Interviewer: The target is bacterial phosphinothricin acetyltransferase: MIRNVTLNDAVIITEIYNYYIKNSIATFDEEPVEVVYFESKIKEVTKHFSWYVFEKDNEVLGYAYANSWNTRSAYYKTAEVSVYLKPNIVSRGIGTFLYEKLINELKEQNYHVVIGGISLPNEASVRLHEKFGFQKVAHFKEVGYKFNKWVDVGYWQLTLNNKSK

The starting binder is a nanobody: QVQLVESGGGLVQAGGSLRLSCAASGRTDSLVRMGWFRQAPGKERESVAAIVLLISLTHYADSVKGRFTISRDNSKNTVYLQMNSLKPEDTAVYYCAAAELGASWDNKGFLYWGQGTQVTVSS

Predicted starting complex, target first:
Amino acid sequence: MIRNVTLNDAVIITEIYNYYIKNSIATFDEEPVEVVYFESKIKEVTKHFSWYVFEKDNEVLGYAYANSWNTRSAYYKTAEVSVYLKPNIVSRGIGTFLYEKLINELKEQNYHVVIGGISLPNEASVRLHEKFGFQKVAHFKEVGYKFNKWVDVGYWQLTLNNKSK
Amino acid sequence: QVQLVESGGGLVQAGGSLRLSCAASGRTDSLVRMGWFRQAPGKERESVAAIVLLISLTHYADSVKGRFTISRDNSKNTVYLQMNSLKPEDTAVYYCAAAELGASWDNKGFLYWGQGTQVTVSS
């Protein structure tokens, strides 16, 4: 079940994110964050953007949110999206349910462009984005360094059909 | 494999309307986009409209914007093209097409095609 995030979700969201900090290239943060970090982030993001969680049997299994792409005013019709799933459940379609809700909300809000950044390799994330019609538009080689290796970042873009609005 | 069957073509007076349908069957779970193309005699096949299935995101050729609407049913297996304010230059064979995950995102990524349905607009 998809629902809006609450501040009480910050604990589990922090646990999910810190797992990826320690065990993956999905984030370039390298030090675990505290719950207060996500409490503050939820408050800031939800002022203007949606943040959803997927909940089943009173357990949060993943989250997705949108944010501004860039704070300069000319980017105001461009949003960035992020999704994180509890580890070991990636193949259950939860990312699809989260992104379906999130991207449709951005479409209803008349955004023009949606951006997803993906540390590579990450075939699951690439497949999820391309399932929704995102197309790869950039590949930055070796812009990250984590786990004693250089890491590429790609960008996937979805242009929403807002007919010049 | 995926099979696409068009219906709804015919003869119509200029200013009239037609609704084309495309039913998809077979292994449709990998499809990410469906679209309509048309080919008039002596011309290249051209894109008319397309829809990204999961979010119903639509795209249109400039020549049909405001007159044609692509949509899908709730079952996700049928796509429609509502054609309003038809003009003689809309006369063509209309083809339904589908693209699956991992295919090219340009028009060449449409790998499944229907057999086409004739639309004729008389003046």

Where do they meet?

Designer: The site spans the target's helical residues around Ile103, Lys107 and Phe132, the strand at Gln135, and the stretch from Leu158 to Lys163. Numbering the nanobody sequentially, its CDR2 residues Val52, Leu54 and Ile55 gather on Phe132, while Leu57 lies against Leu160. CDR3 reaches the target's Glu130 and Gln135. All structures and binding outcomes here are computational predictions, not measurements.

Interviewer: What does Lys108→Ser in the binder's CDR3 do?

Designer: It scores below the starting design, which remains the current lead. Lys108 has no stable contact with the target, yet the serine variant cannot be placed reliably. The contacts don't explain the drop.

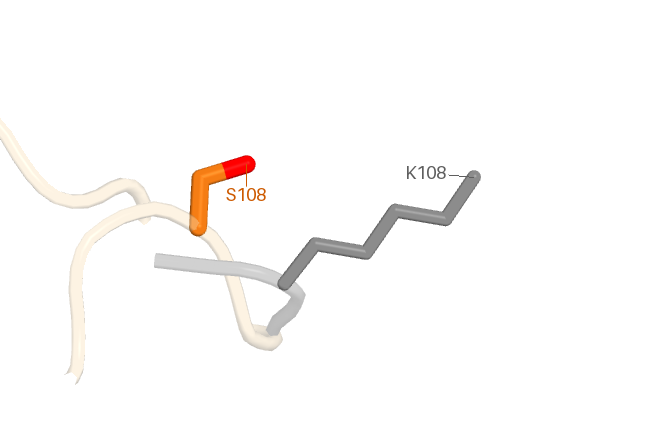
Lys108→Ser, with no target residue near enough to draw; close-ups show old side chains in gray, new ones in orange and target residues in blue. In every panel, a dashed line is a polar contact in that particular model; the text counts only contacts that most of the models share.

Interviewer: How about Leu54→Ile and Ile55→Leu in CDR2, together with Leu101→Pro and Ala103→Lys in CDR3?

Designer: That variant outperforms the start in silico and becomes the current lead. Ile54 keeps the contacts with the target's Lys131 and Phe132. Leu55 stays on the target's Ile103 and Phe132, trading Asn104 and a backbone hydrogen bond to Lys107 for Glu100. Pro101 retains Glu130 but leaves Arg127 and Lys131, and the binder's new Lys103 brushes Gln135.

Elsewhere, the binder's Thr58 and His59 gain hydrogen bonds to the backbone of Asn162 and Thr159, respectively. CDR2 may be better seated, but this comparison cannot credit any one substitution.

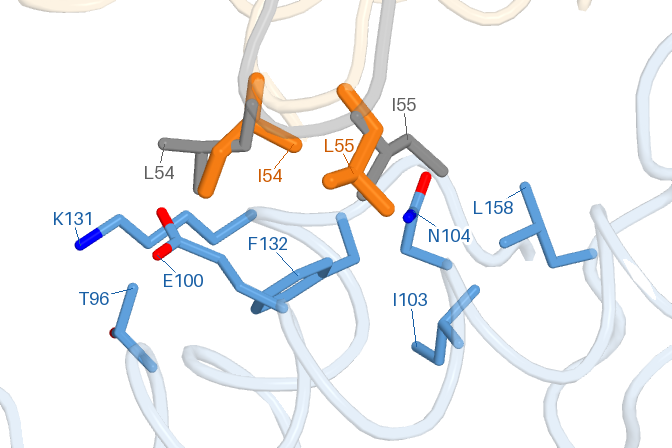
Ile55→Leu and Leu54→Ile, with target residues including Glu100, Ile103, Lys131 and Phe132.

Interviewer: And Ser56→Asp in CDR2?

Designer: It scores level with the current lead and is not kept. Serine grazes the target's Asn161, whereas aspartate grazes Lys107 without forming a salt bridge. The binder's Thr58 also loses its backbone hydrogen bonds, so any benefit from the opposite charges may be offset.

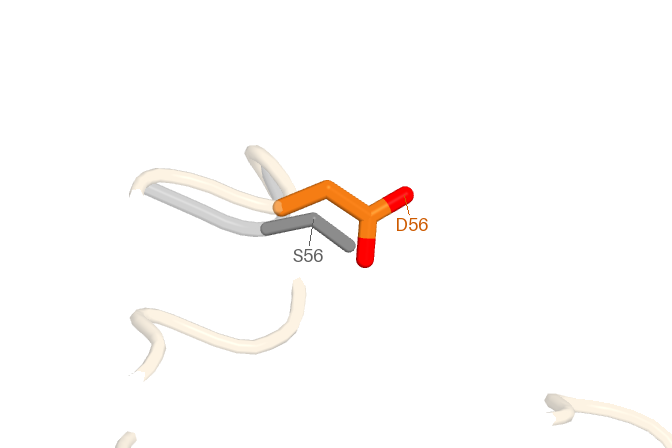
Ser56→Asp, with no target residue close enough to show.

Interviewer: What happens with Leu57→Ile, also in CDR2?

Designer: This scores above the current lead and replaces it. Leucine rests against the target's Lys107, Leu158 and Leu160. Isoleucine keeps both leucines and exchanges Lys107 for Asn161. It is similarly hydrophobic but branches nearer the backbone, which may suit an extended segment lying along the target's strand.

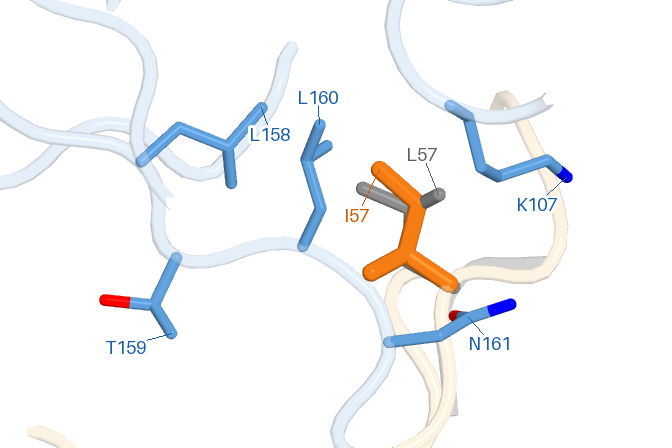
Leu57→Ile beside the target's Lys107, Leu158, Leu160 and Asn161.

Interviewer: What if the binder returns to its original residue with Leu55→Ile?

Designer: The two score about the same, so leucine stays. In the current lead, Leu55 sits against the target's Ile103, Asn104 and Phe132, with a backbone hydrogen bond to Lys107. Isoleucine keeps the packing without that bond. Either aliphatic shape appears to cover this patch.

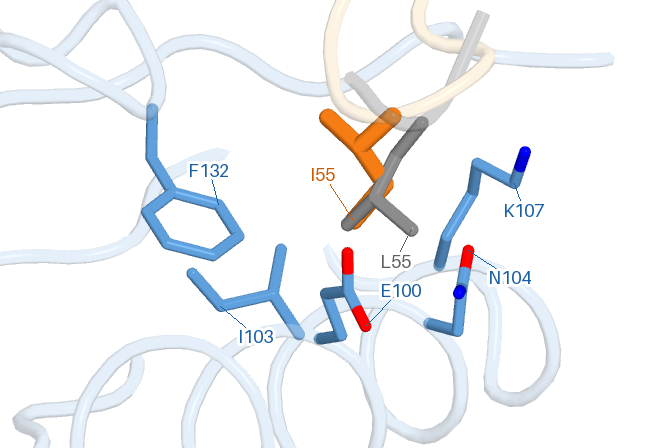
Leu55→Ile among the target's Ile103, Asn104, Lys107 and Phe132.

Interviewer: Take Ile54→Thr and Leu55→Ala in CDR2, plus Gly102→Glu and Ser104→Thr in CDR3.

Designer: The combination scores far below the current lead, with no dependable binding pose. Ile54 and Leu55 normally cover the target's Phe132, and smaller replacements would leave less nonpolar surface there. The binder's Gly102 lies at the edge of Glu130, so a glutamate might be repelled, while its Ser104 only skims Gln135. The individual effects cannot be separated.

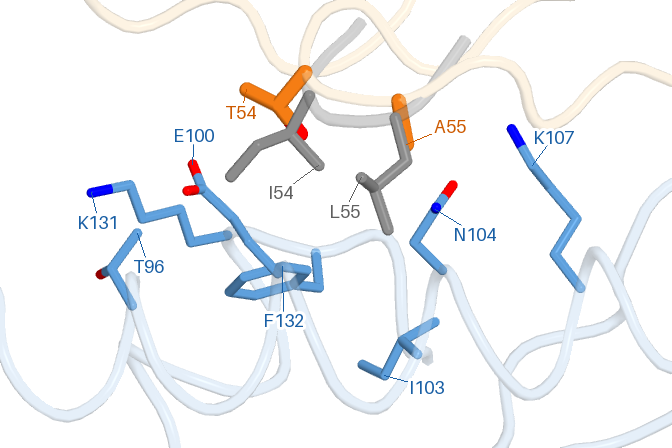
Leu55→Ala and Ile54→Thr, laid onto the earlier design's pose near the target's Ile103, Lys131 and Phe132.

Interviewer: How does the binder's Leu55→Tyr fare?

Designer: It underperforms by a wide margin in silico. Leucine's fit against the target's Ile103, Asn104 and Phe132 gives way to an uncertain placement. Since isoleucine is tolerated, I infer that the long, rigid, hydroxyl-tipped ring is too bulky here.

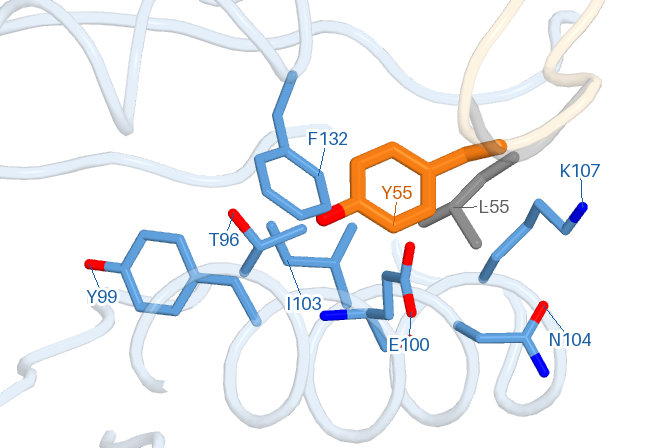
Leu55→Tyr, laid onto the earlier design's pose near the target's Tyr99, Ile103, Asn104 and Phe132.

Interviewer: And Ile54→Phe next door?

Designer: That scores far below the current lead. Isoleucine nestles against the target's Glu100, Lys131 and Phe132, while the phenylalanine variant has no convincing pose. Both side chains are hydrophobic, so size or shape is the likelier problem.

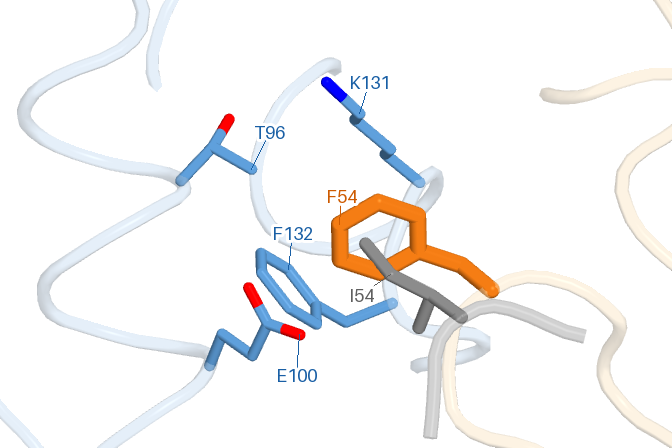
Ile54→Phe with the target's Thr96, Glu100, Lys131 and Phe132.

Interviewer: What about Ile57→Asn in the binder?

Designer: In silico it underperforms heavily. Isoleucine's contacts with the target's Leu158, Leu160 and Asn161 are replaced by no reliable arrangement. An amide needs hydrogen-bond partners, which leucine side chains cannot supply, so this spot probably calls for hydrocarbon.

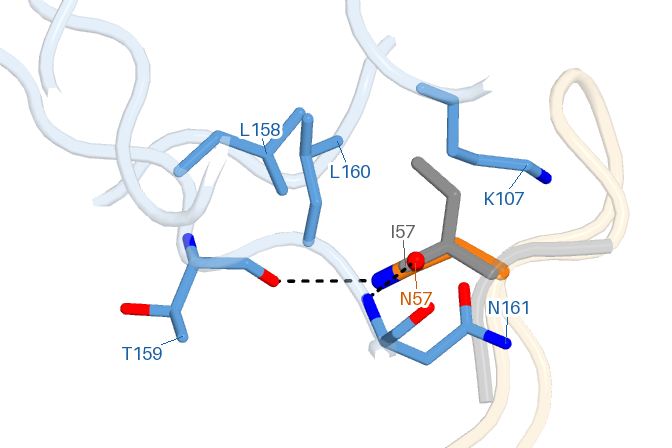
Ile57→Asn near the target's Leu158, Leu160 and Asn161.

Interviewer: And the binder's Leu55→Asn?

Designer: It scores far below the current lead, and its position on the target is unresolved. Asparagine roughly resembles leucine in shape but would put a polar group where leucine covers the target's Ile103 and Phe132. Alongside the tyrosine result, this suggests that both size and nonpolar character matter.

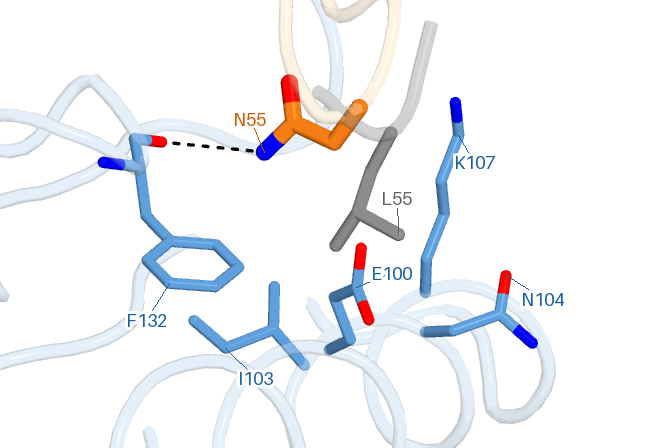
Leu55→Asn beside the target's Ile103, Asn104 and Phe132.

Interviewer: In CDR3, what does Ser104→His do?

Designer: It outperforms the current lead in silico and is carried forward. Serine lightly touches the target's Gln135, and the larger histidine also brushes Lys136. The binder's Arg33 gains a hydrogen bond to the backbone of Gly133, while its Trp105 leaves Gln135. With such light direct contact, the gain may come from neighbouring residues settling differently.

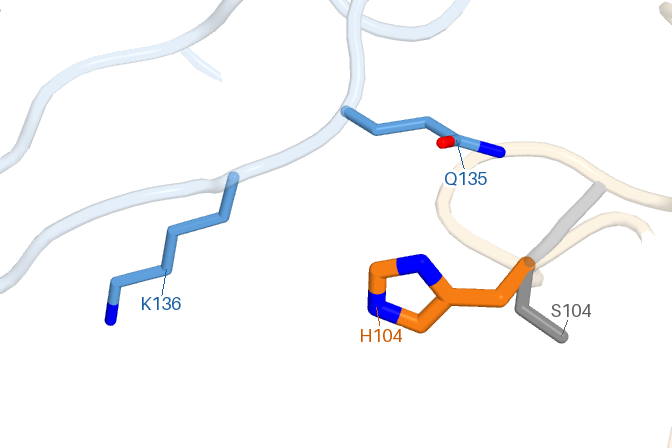
Ser104→His with the target's Gln135 and Lys136.

Interviewer: What comes of Thr58→Leu in CDR2?

Designer: It scores on a par with the current lead, so threonine stays. Thr58 makes backbone hydrogen bonds with the target's Asn161 and Asn162, which Leu58 merely skims. The binder's His104 gains a hydrogen bond to Gln135, possibly compensating.

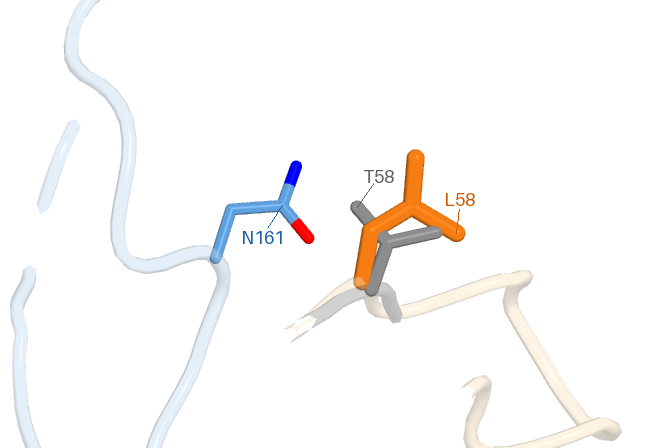
Thr58→Leu next to the target's Asn161.

Interviewer: Consider Ile54→Ala and Ser56→Gly in CDR2, with Lys103→Ala and His104→Ser in CDR3.

Designer: Together they score far below the current lead and yield no trustworthy pose. Alanine would remove much of Ile54's packing against the target's Lys131 and Phe132. Glycine may loosen the loop where Ser56 grazes Lys107 and Asn161. The CDR3 substitutions alter Lys103, whose backbone bonds to the target's Gln135, and undo the favorable histidine. Any of these could contribute.

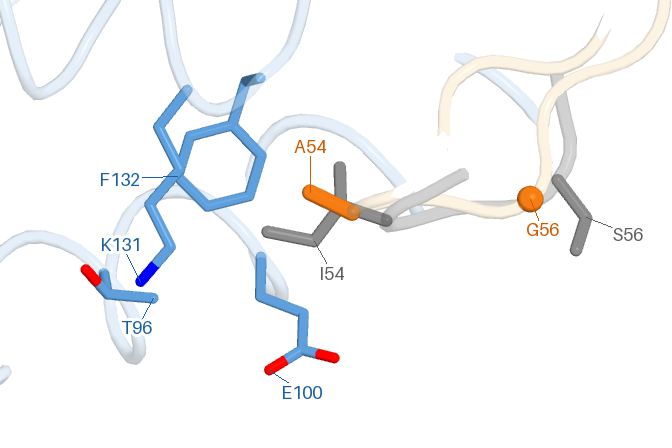
Ile54→Ala and Ser56→Gly, with the target's Thr96, Glu100, Lys131 and Phe132.

Interviewer: What if Pro101→Leu restores the starting residue in CDR3?

Designer: The variant underperforms sharply in silico, even though leucine adds the target's Lys131 to proline's contact with Glu130. The binder's Ile57 loses Asn161, and its Thr58 and His59 lose hydrogen bonds to the backbone of Asn162 and Leu160. Proline's rigid ring may shape CDR3 so that CDR2 can sit closely, which would matter more than extra local packing.

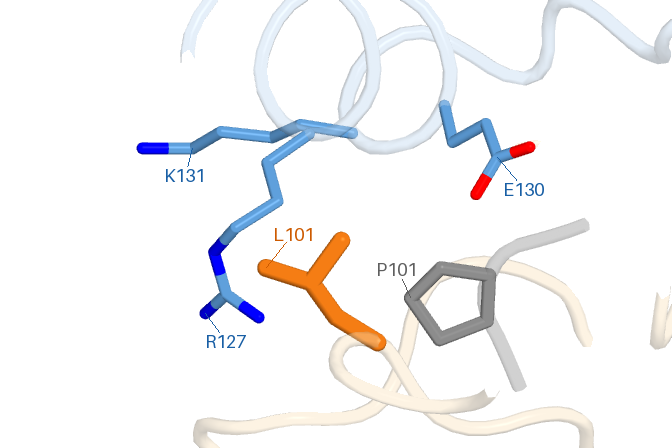
Pro101→Leu near the target's Arg127, Glu130 and Lys131.

Interviewer: How does Val32→Ala in CDR1 compare?

Designer: It scores below the current lead. Both residues touch the target's Lys131, but the binder's His59 loses its hydrogen bond to the Leu160 backbone. A smaller side chain may support the binder's position less well.

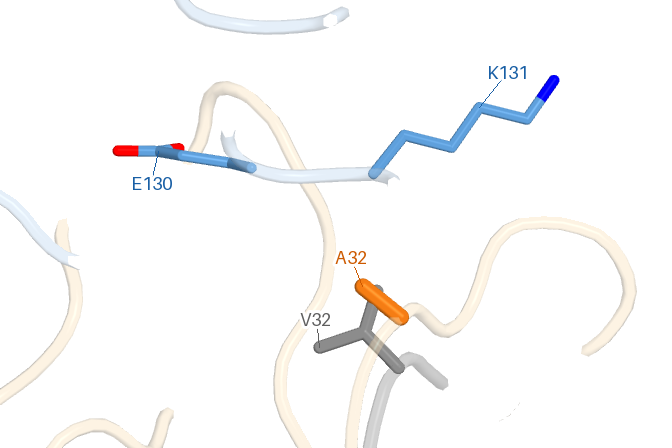
Val32→Ala with the target's Glu130 and Lys131.

Interviewer: And Val32→Ile?

Designer: This underperforms the current lead in silico. The contact with the target's Lys131 persists, and the binder's His104 gains a hydrogen bond to Gln135 as its Lys103 loses one. That exchange doesn't clearly explain the result, though the decline with both smaller and larger residues suggests valine's size fits.

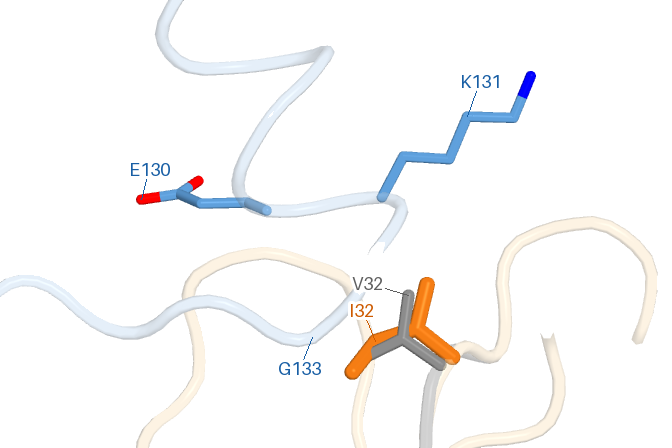
Val32→Ile with the target's Glu130, Lys131 and Gly133.

Interviewer: Which design comes out best overall?

Designer: The one carrying Leu54→Ile, Ile55→Leu, Leu57→Ile, Leu101→Pro, Ala103→Lys and Ser104→His. It scores far above the start, with moderate confidence in its predicted interface.

Its sequence is: QVQLVESGGGLVQAGGSLRLSCAASGRTDSLVRMGWFRQAPGKERESVAAIVLILSITHYADSVKGRFTISRDNSKNTVYLQMNSLKPEDTAVYYCAAAEPGKHWDNKGFLYWGQGTQVTVSS

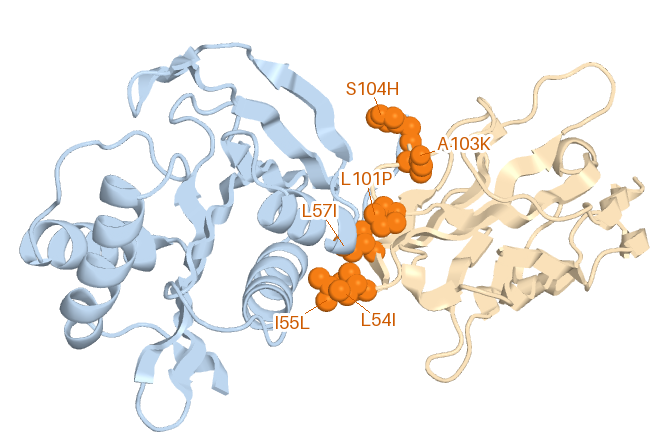
The whole final complex, with the target in pale blue, the binder in pale orange and side chains that differ from the start as orange spheres.

Interviewer: What does this target want from a binder?

Designer: The predictions favor medium-sized aliphatic side chains in CDR2: isoleucine at 54 and leucine or isoleucine at 55 over the target's Phe132, and isoleucine at 57 against Leu158 and Leu160. They also favor valine at binder position 32 against Lys131, proline at 101 beside Glu130, and histidine at 104 near Gln135.

Around that packing, the binder's Arg33, Thr58, His59 and Lys103 provide hydrogen bonds that involve backbone atoms, although position 58 tolerates leucine and 56 tolerates aspartate. The predictions argue against aromatic rings at 54 or 55, asparagine at 55 or 57, resizing Val32, and replacing Pro101 with leucine. They also favor keeping the binder's Lys108, despite its lack of a steady contact.